Student: The target is an HTH merR-type domain-containing protein from unclassified Candidatus Omnitrophota: MVNKKLISAKAIAAQAHVSYAAINHYTDMGLLDVVARQNRVRMYDSEVVLERLMLVSKLINEGYTLRVIVKILKEKGQETA

The starting binder is an antibody Fv, numbered sequentially along each chain: VH: EVQLVESGGGLVKPGGSLKLSCTASGFTFSSYDMSWVRQTPEKRLEWVAFIDGDGSYKYYPDTVKGRFTISRDNAENTLYLQMSSLKSEDTAIYYCAREYYDDIAYWGLGTTLTVSS VL: DIQMTQSPSSLSASLGGRVTITCKASQDIKLVLAWYQHKPGKGPRLLIHYASNLQPGIPSRFSGSGSGRDYSFSISNLEPEDVATYYCLQESPNLSFGAGTKLELK

Co-folded model of the target and the binder:
């Protein structure tokens, strides 16, 4: 039985208080990764995406642009994988 | 500016085959998931196929699984639906649709398939 | 699979009036429902997603509500351009459309 906790973009928006538009924009930029589909619906790793959103929010508050945040998180993801 | 134009519909006998095309313009085609949706003569809408942006994931309802194949050519900005073993129940207007993430957001003009003896 | 029961199948209303269309799902669909407008000779147009979220550029006289299995769609201040067939769509876990509601003006 698959034990990975999956969550849809619309559910993320509700749970993390982030707009659906922002979740989709972050996915386009590579800040969030789709890991599976339930039929046609994009699904995310719940733990990974919520942690990533907290880090993105922190970096925005520190004055980074989204473009820079993408670079930071791609480098961190490679290092911590 | 976004355009989706379906073509290739026509009259086919039961058991026949037909390939539909959809030409996309006004957006980066390879960045968008795509679907085919049909409208029956009774005006019911039925989803019939899904393909993701790079073509690596496809999904079909049981009603067409094994008979219909969705595909895309991202270099030519074209979506396809290959239909075989056609039945009278497949008679419909077929719409190409661009997904907006989890929503079927933009639809083409449609092309008509009639399956009749 | 989830079945959508849309009511009514047709309705007639006056300009400036208000209409309400309902969709009932066979199971809880957790707000994952959209509303579409379809006019002859054109492709359907997405009006509302996630039960109540209006698409950009859609007038606020269109609205949606509901939860669980029971969902409603309303048009207020009816205009001639609103003559169309309206569909609900359940988008997860599968795709299932309502049978449609044809709106006509008196």
């Amino acid at each position: 039985m698959v034990n990975k906790k999956l969550i849809s973009a619309k559910a993320i928006a509700a749970q993390a208080h982030v707009s659906y538009a922002a979740i989709n924009h972050y996915t386009d930029m590579g800040l969030l990764d789709v890991v599976a589909r339930q039929n046609r619906v994009r699904m995310y790793d719940s733990e990974v995406v919520l942690e990533r959103l907290m880090l993105v929010s922190k970096l925005i508050n520190e004055g980074y642009t989204l473009r820079v945040i993408v670079k930071i998180l791609k480098e961190k993801g490679q290092e911590t994988a | 500016e976004v355009q989706l134009v379906e073509s290739g519909g026509g009259l086919v006998k039961p058991g026949g085959s037909l390939k539909l095309s959809c030409t996309a313009s006004g957006f980066t085609f390879s960045s968008y998931d795509m679907s085919w949706v049909r409208q029956t003569p009774e005006k019911r809408l039925e989803w019939v196929a899904f393909i993701d942006g790079d073509g690596s994931y496809k999904y079909y309802p049981d009603t067409v699984k094994g008979r219909f194949t969705i595909s895309r050519d991202n270099a030519e900005n074209t979506l396809y639906l290959q239909m075989s073993s056609l039945k009278s129940e497949d008679t419909a207007i077929y719409y190409c649709a661009r997904e907006y993430y989890d929503d079927i957001a933009y639809w083409g003009l449609g092309t008509t398939l009639t399956v009749s003896s | 699979d989830i079945q959508m029961t849309q009511s009514p199948s047709s309705l007639s209303a006056s300009l400036g009036g208000r209409v309400t269309i309902t969709c009932k799902a066979s199971q809880d669909i957790k707000l994952v429902l959209a509303w579409y407008q379809h006019k002859p000779g054109k492709g359907p147009r997405l009006l509302i997603h996630y039960a109540s979220n209006l698409q950009p550029g859609i007038p606020s006289r269109f609205s949606g509500s509901g939860s669980g299995r029971d969902y409603s769609f309303s048009i207020s201040n009816l205009e001639p351009e609103d003559v169309a067939t309206y569909y609900c769509l359940q988008e997860s876990p599968n795709l299932s459309f309502g049978a449609g509601t044809k709106l006509e003006l008196k």

Where do they meet?

Tutor: On the target, VH Asp33 forms a salt bridge with Arg37 and VH Glu99 with Arg40, while VH Asp103 and VL Glu91 pair with Lys10. The site also includes the loop residue Asn39, Arg42 on a strand, and the helical Tyr20, Asn24 and Asp28. All structures and outcomes here are model predictions, untested by experiment. We compare each design with the reference, the best one so far.

Student: VH D33F replaces the CDR-H1 aspartate paired with target Arg37. Does it outperform the reference?

Tutor: No, it is predicted to underperform, with no reliable pose. Phenylalanine cannot balance the arginine's charge, which probably matters.

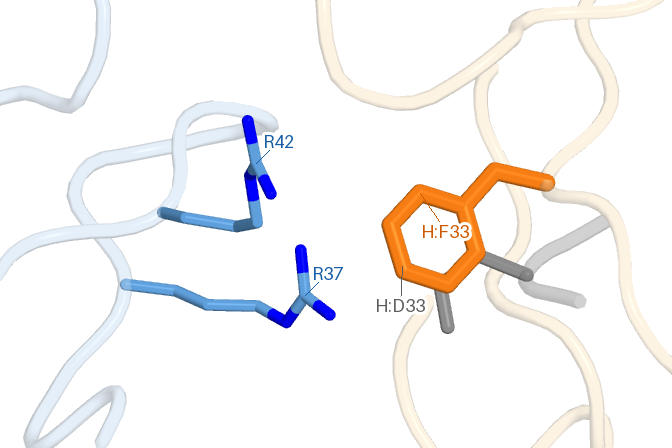
VH D33F in close-up, with the old side chain gray, the new one orange, and target Arg37 and Arg42 blue. Throughout, dashed lines are the polar contacts of just the one model drawn; the text follows the consensus of the predictions, so the two can differ.

Student: VH D33Y+Y100V+D103Y replaces the partners of target Arg37 and Lys10, plus a CDR-H3 tyrosine grazing Tyr20 and Asn24. Which way does binding move?

Tutor: Downward in the prediction, and the placement is uncertain. Losing salt bridges is a plausible cause, but no mutation is isolated.

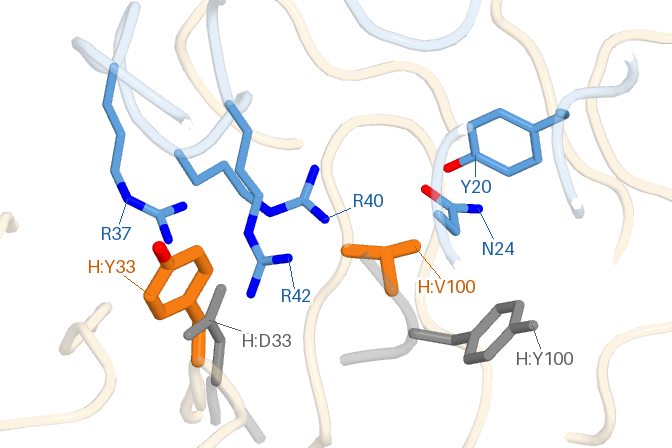
VH D33Y+Y100V laid onto the earlier pose, with target Tyr20, Asn24 and Arg37.

Student: VH Phe50, in CDR-H2, rests against target Arg37 and Arg40. I need something at least as good as the reference. Does F50V clear that bar?

Tutor: No, predicted binding falls short, without a settled pose. Valine probably lacks the broad face that an aromatic ring offers arginines.

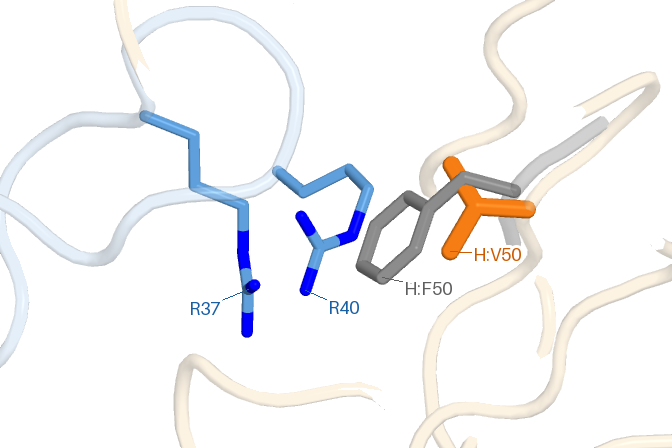
VH F50V beside target Arg37 and Arg40.

Student: Nearby, VH Asp52 only brushes target Arg37. My colleague thinks D52Q binds more poorly. Is that true?

Tutor: No, it is predicted to bind more strongly and becomes the reference. Gln52 hydrogen-bonds to Arg37, so its extra reach seems worth more than the lost charge.

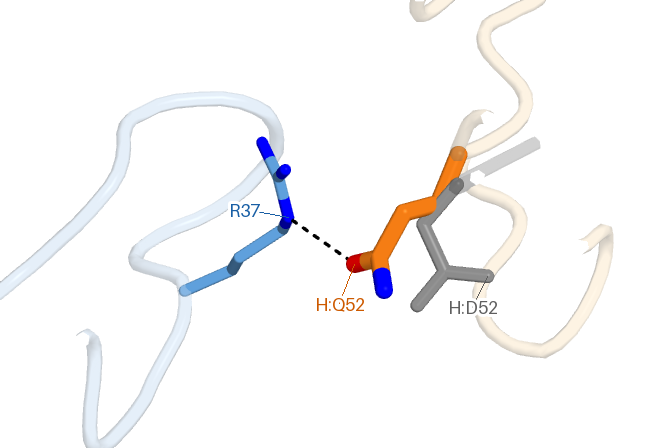
VH D52Q beside target Arg37.

Student: VH Q52D+I104L with VL N94T changes that hydrogen-bonding glutamine and residues lightly touching target Arg40 and Asn39, respectively. Should I expect binding to stay intact?

Tutor: Expect a change for the worse, with no dependable pose. Undoing the glutamine probably contributes, though the others may too.

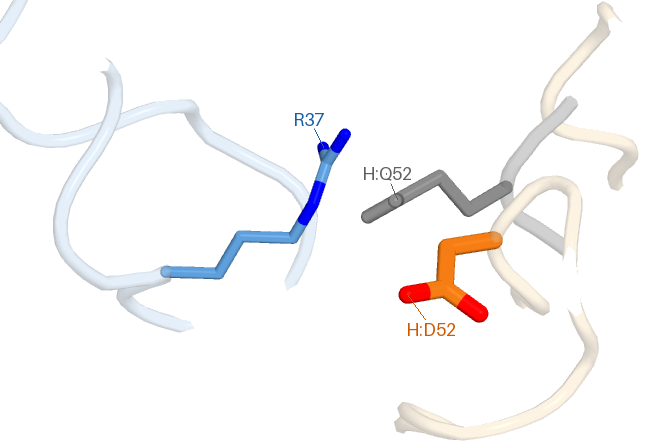
VH Q52D beside target Arg37.

Student: Take VH I104L alone, in CDR-H3 at the edge of target Arg40. Does it beat the reference?

Tutor: No, modelled binding is weaker and the docking unresolved. So faint a contact doesn't explain that; perhaps isoleucine's branching supports the loop.

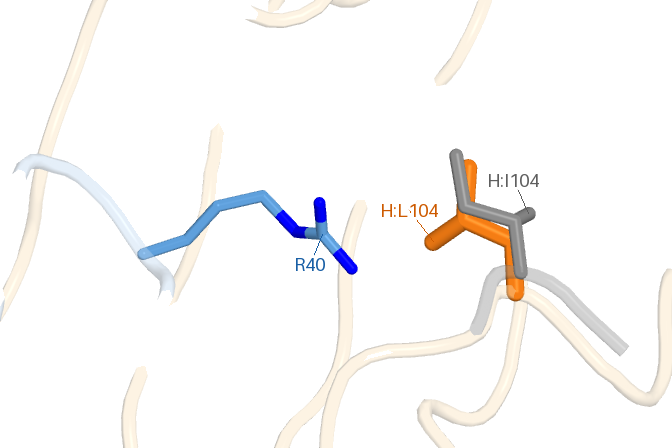
VH I104L beside target Arg40.

Student: VH Tyr101, in CDR-H3, lies against target Asn24, Asp28 and Arg42 and hydrogen-bonds to Asp28. Where does Y101D push binding?

Tutor: Sharply downward, as computed, with no trustworthy pose. Aspartate gives up the ring's surface and may be repelled by Asp28.

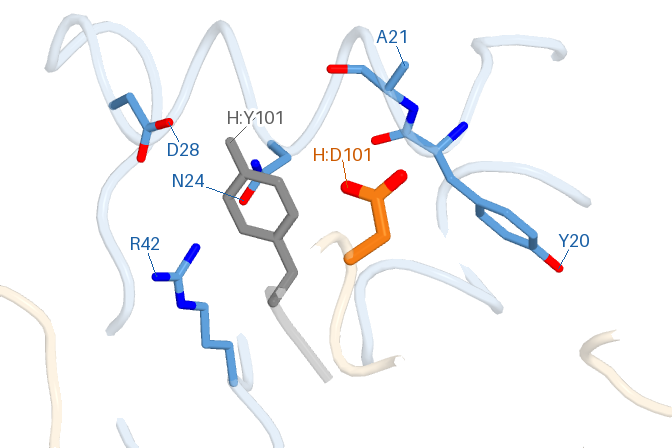
VH Y101D with target Asn24, Asp28 and Arg42.

Student: VH F50Q swaps the ring against target Arg37 and Arg40 for an amide. Does it at least match the reference?

Tutor: No, it is predicted to fall short, and its position is unclear. A polar group apparently cannot replace the ring either.

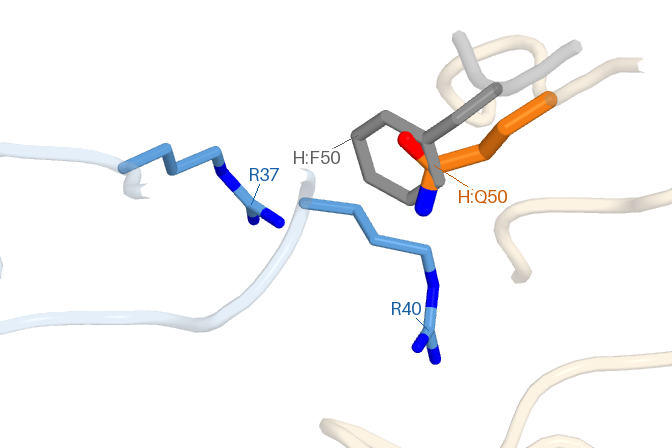
VH F50Q beside target Arg37 and Arg40.

Student: VH F50I+Y101M+D102G replaces both those rings and Asp102, which hydrogen-bonds to target Tyr20, Arg40 and Arg42 and forms a salt bridge with Arg42. Is my colleague right to expect poorer binding?

Tutor: Yes, predicted binding is far poorer, and no clear pose emerges. Several anchors go together, so blame cannot be divided.

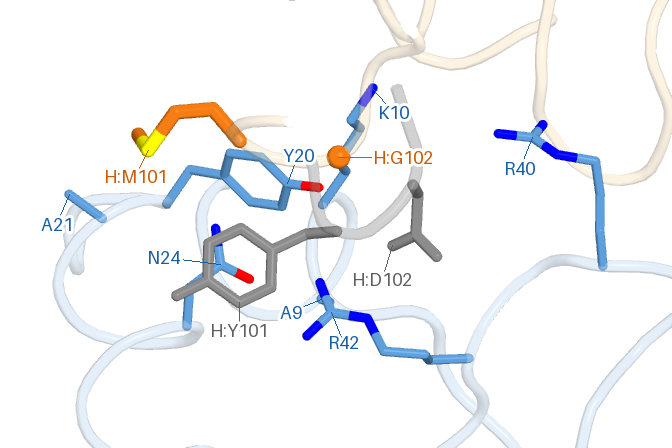
VH Y101M+D102G laid onto the earlier pose, with target Tyr20, Asn24, Arg40 and Arg42.

Student: Does VH F50S, again at the ring contacting target Arg37 and Arg40, leave binding intact?

Tutor: It changes predicted binding greatly for the worse, leaving no convincing pose. Serine is the smallest replacement tried here and probably leaves the largest gap.

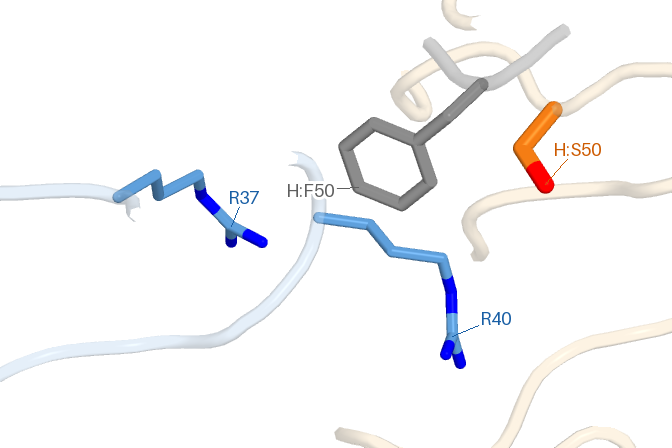
VH F50S beside target Arg37 and Arg40.

Student: Next is VH Y59D with VL K30E+L95A. Tyr59, in CDR-H2, touches and hydrogen-bonds to target Asn39. Lys30, in CDR-L1, has no lasting contact, and Leu95, in CDR-L3, leans on target Arg40. Does this outperform the reference?

Tutor: Yes, by a large predicted margin, and all three carry forward. VH Asp59 hydrogen-bonds to Asn39's backbone, VL Glu30 grazes target Ala11 and Ala14, and VL Ala95 loses contact. VH framework Trp47 now meets Asn39 and Arg40, while target Tyr20 trades hydrogen bonds with VH Asp102 for one with VH Tyr101's backbone. Smaller side chains may let the target settle closer, and added negative charge may suit this basic site, but no single mutation can take credit.

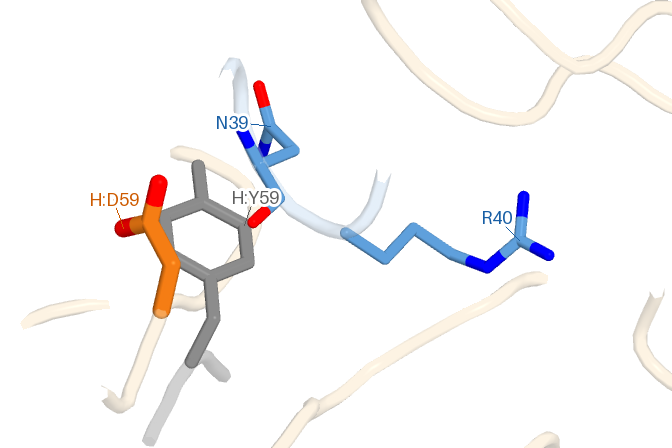
VH Y59D beside target Asn39 and Arg40.

Student: VL Ser92, in CDR-L3, just reaches target Ser8 and Val41. Which way does S92L push binding?

Tutor: Predicted binding stays about level, so the reference stands. Leucine nestles against target Gln38 and Val41, but VH Tyr57 and Asp59 lose their hydrogen bonds to Asn39's backbone. Gains and losses may cancel.

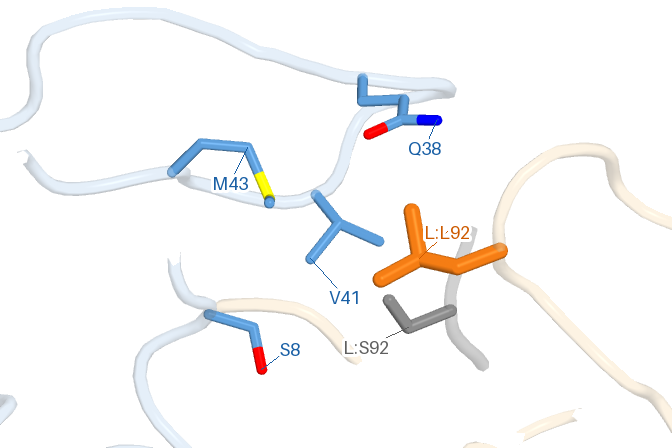
VL S92L with target Ser8, Gln38 and Val41.

Student: VL Tyr50, in CDR-L2, now lies against target Lys10 and Ala14 and hydrogen-bonds to their backbones. Does Y50L meet the reference's standard?

Tutor: Yes, it surpasses it in the prediction and becomes the reference. Leucine sits against target Lys10 and Tyr20, while VL Leu31 and Val32 reach target Ala14 and Ala11. A more compact hydrophobic residue may let VL fit this helix closely enough to outweigh the lost hydrogen bonds.

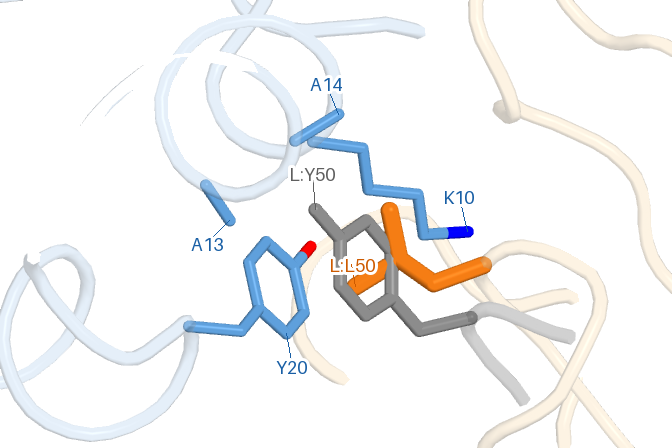
VL Y50L with target Lys10, Ala14 and Tyr20.

Student: In this reference, VL Ser92 skims target Gln38 and Val41. My colleague expects S92L to weaken binding here. Do you agree?

Tutor: No, computed binding is comparable, and serine stays. Leucine merely brushes target Ser8, and VL Glu91 gains a salt bridge to Arg40 as VH Asp59 loses a hydrogen bond to Asn39. Extra bulk here seems to add little.

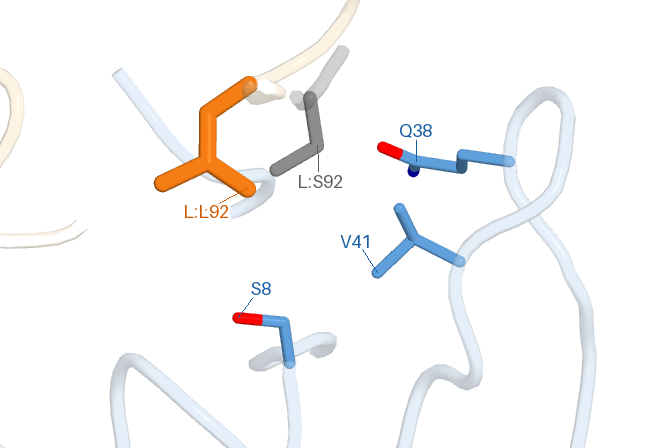
VL S92L with target Ser8, Gln38 and Val41.

Student: Consider VH Y57M+Y101T with VL L50G. Tyr57, in CDR-H2, contacts target Arg37 and hydrogen-bonds to Asn39's backbone. Tyr101 spans Tyr20, Asn24 and Asp28, and Leu50 meets Lys10 and Tyr20. Should binding hold steady?

Tutor: Expect it to become much worse. Met57 keeps Arg37 but loses the hydrogen bond, Thr101 keeps Tyr20 and Asn24 but misses Asp28, and Gly50 hardly reaches Lys10. VH Asp59 also loosens from Asn39. These losses probably add up, in unknown shares.

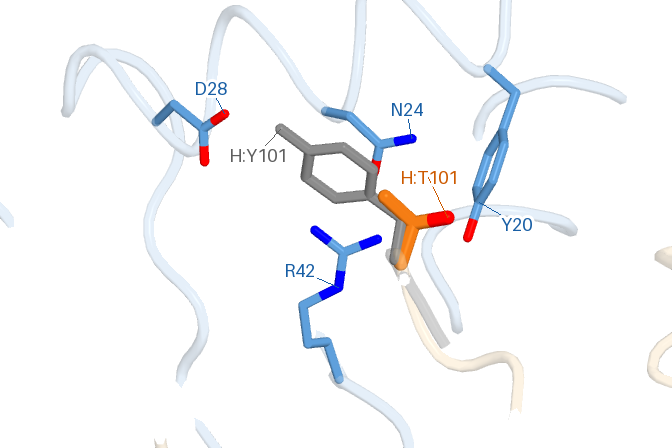
VH Y101T with target Tyr20, Asn24 and Asp28.

Student: VH Asp102, in CDR-H3, touches target Val41, hydrogen-bonds with Arg40 and Arg42, and pairs with Arg42's charge. Does D102S outperform the reference?

Tutor: No, it is predicted to underperform badly, with no secure pose. Serine is shorter and neutral, so the carboxylate is probably an important anchor.

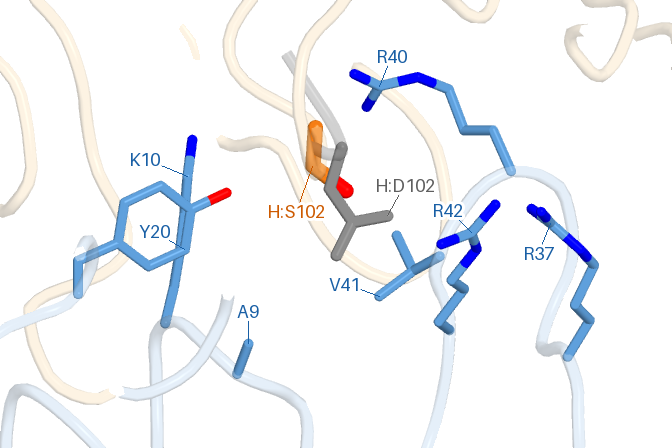
VH D102S with target Arg40, Val41 and Arg42.

Student: VH D59L+I104W with VL L50E changes the aspartate hydrogen-bonded to target Asn39, the isoleucine now against Arg40, and the leucine against Lys10 and Tyr20. Which way does binding go?

Tutor: Steeply downward in the prediction, and the pose is undetermined. Lost hydrogen bonds, crowding by tryptophan or a charge in a hydrophobic contact could each contribute.

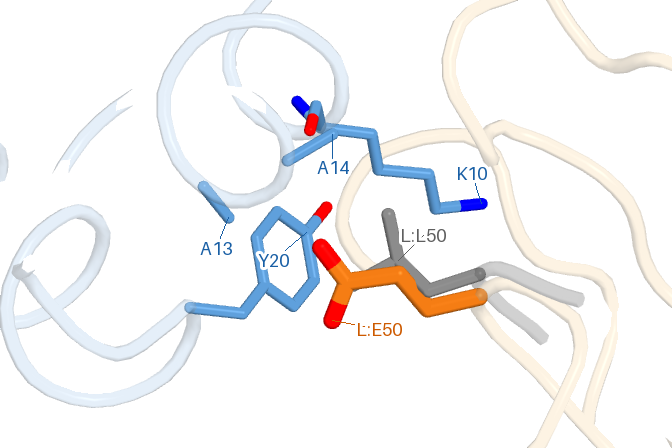
VL L50E laid onto the earlier pose, with target Lys10, Ala14 and Tyr20.

Student: Which design is best overall?

Tutor: The one carrying VH D52Q+Y59D and VL K30E+Y50L+L95A. Its predicted binding is far better than the start's, and its modelled interface is confident.

Its sequence is: VH: EVQLVESGGGLVKPGGSLKLSCTASGFTFSSYDMSWVRQTPEKRLEWVAFIQGDGSYKDYPDTVKGRFTISRDNAENTLYLQMSSLKSEDTAIYYCAREYYDDIAYWGLGTTLTVSS VL: DIQMTQSPSSLSASLGGRVTITCKASQDIELVLAWYQHKPGKGPRLLIHLASNLQPGIPSRFSGSGSGRDYSFSISNLEPEDVATYYCLQESPNASFGAGTKLELK

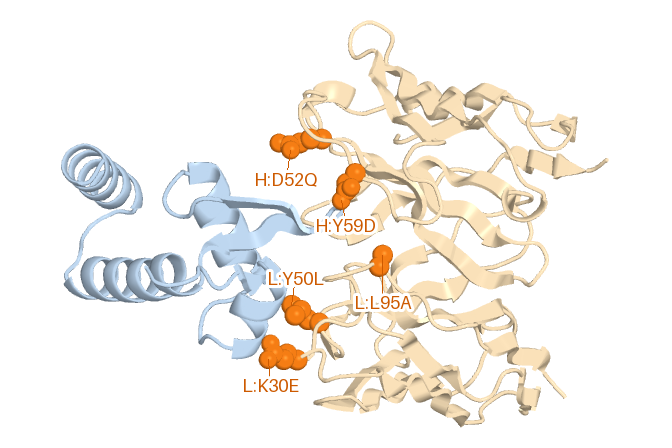
The whole final complex, target pale blue and binder pale orange, with side chains that differ from the start as orange spheres.

Student: So what does this target want?

Tutor: The predictions favor acidic partners for its basic residues: VH Asp33 for Arg37, VH Glu99 for Arg40, VH Asp102 for Arg42, and VH Asp103 and VL Glu91 for Lys10. They favor aromatic rings at VH Phe50, against Arg37 and Arg40, and at VH Tyr101, whose hydroxyl can reach Asp28. They also prefer glutamine at VH 52 for hydrogen bonding to Arg37, isoleucine at VH 104, and a compact hydrophobic leucine at VL 50.

VH Asp59, bonded to Asn39, is supported only together with VL Ala95 and Glu30, which finally hydrogen-bonds to target Gln15. Leucine at VL 92 brings no predicted gain. Above all, the predictions argue against replacing the ring at VH 50, putting an acid at VH 101, or removing the acids at VH 33 and 102.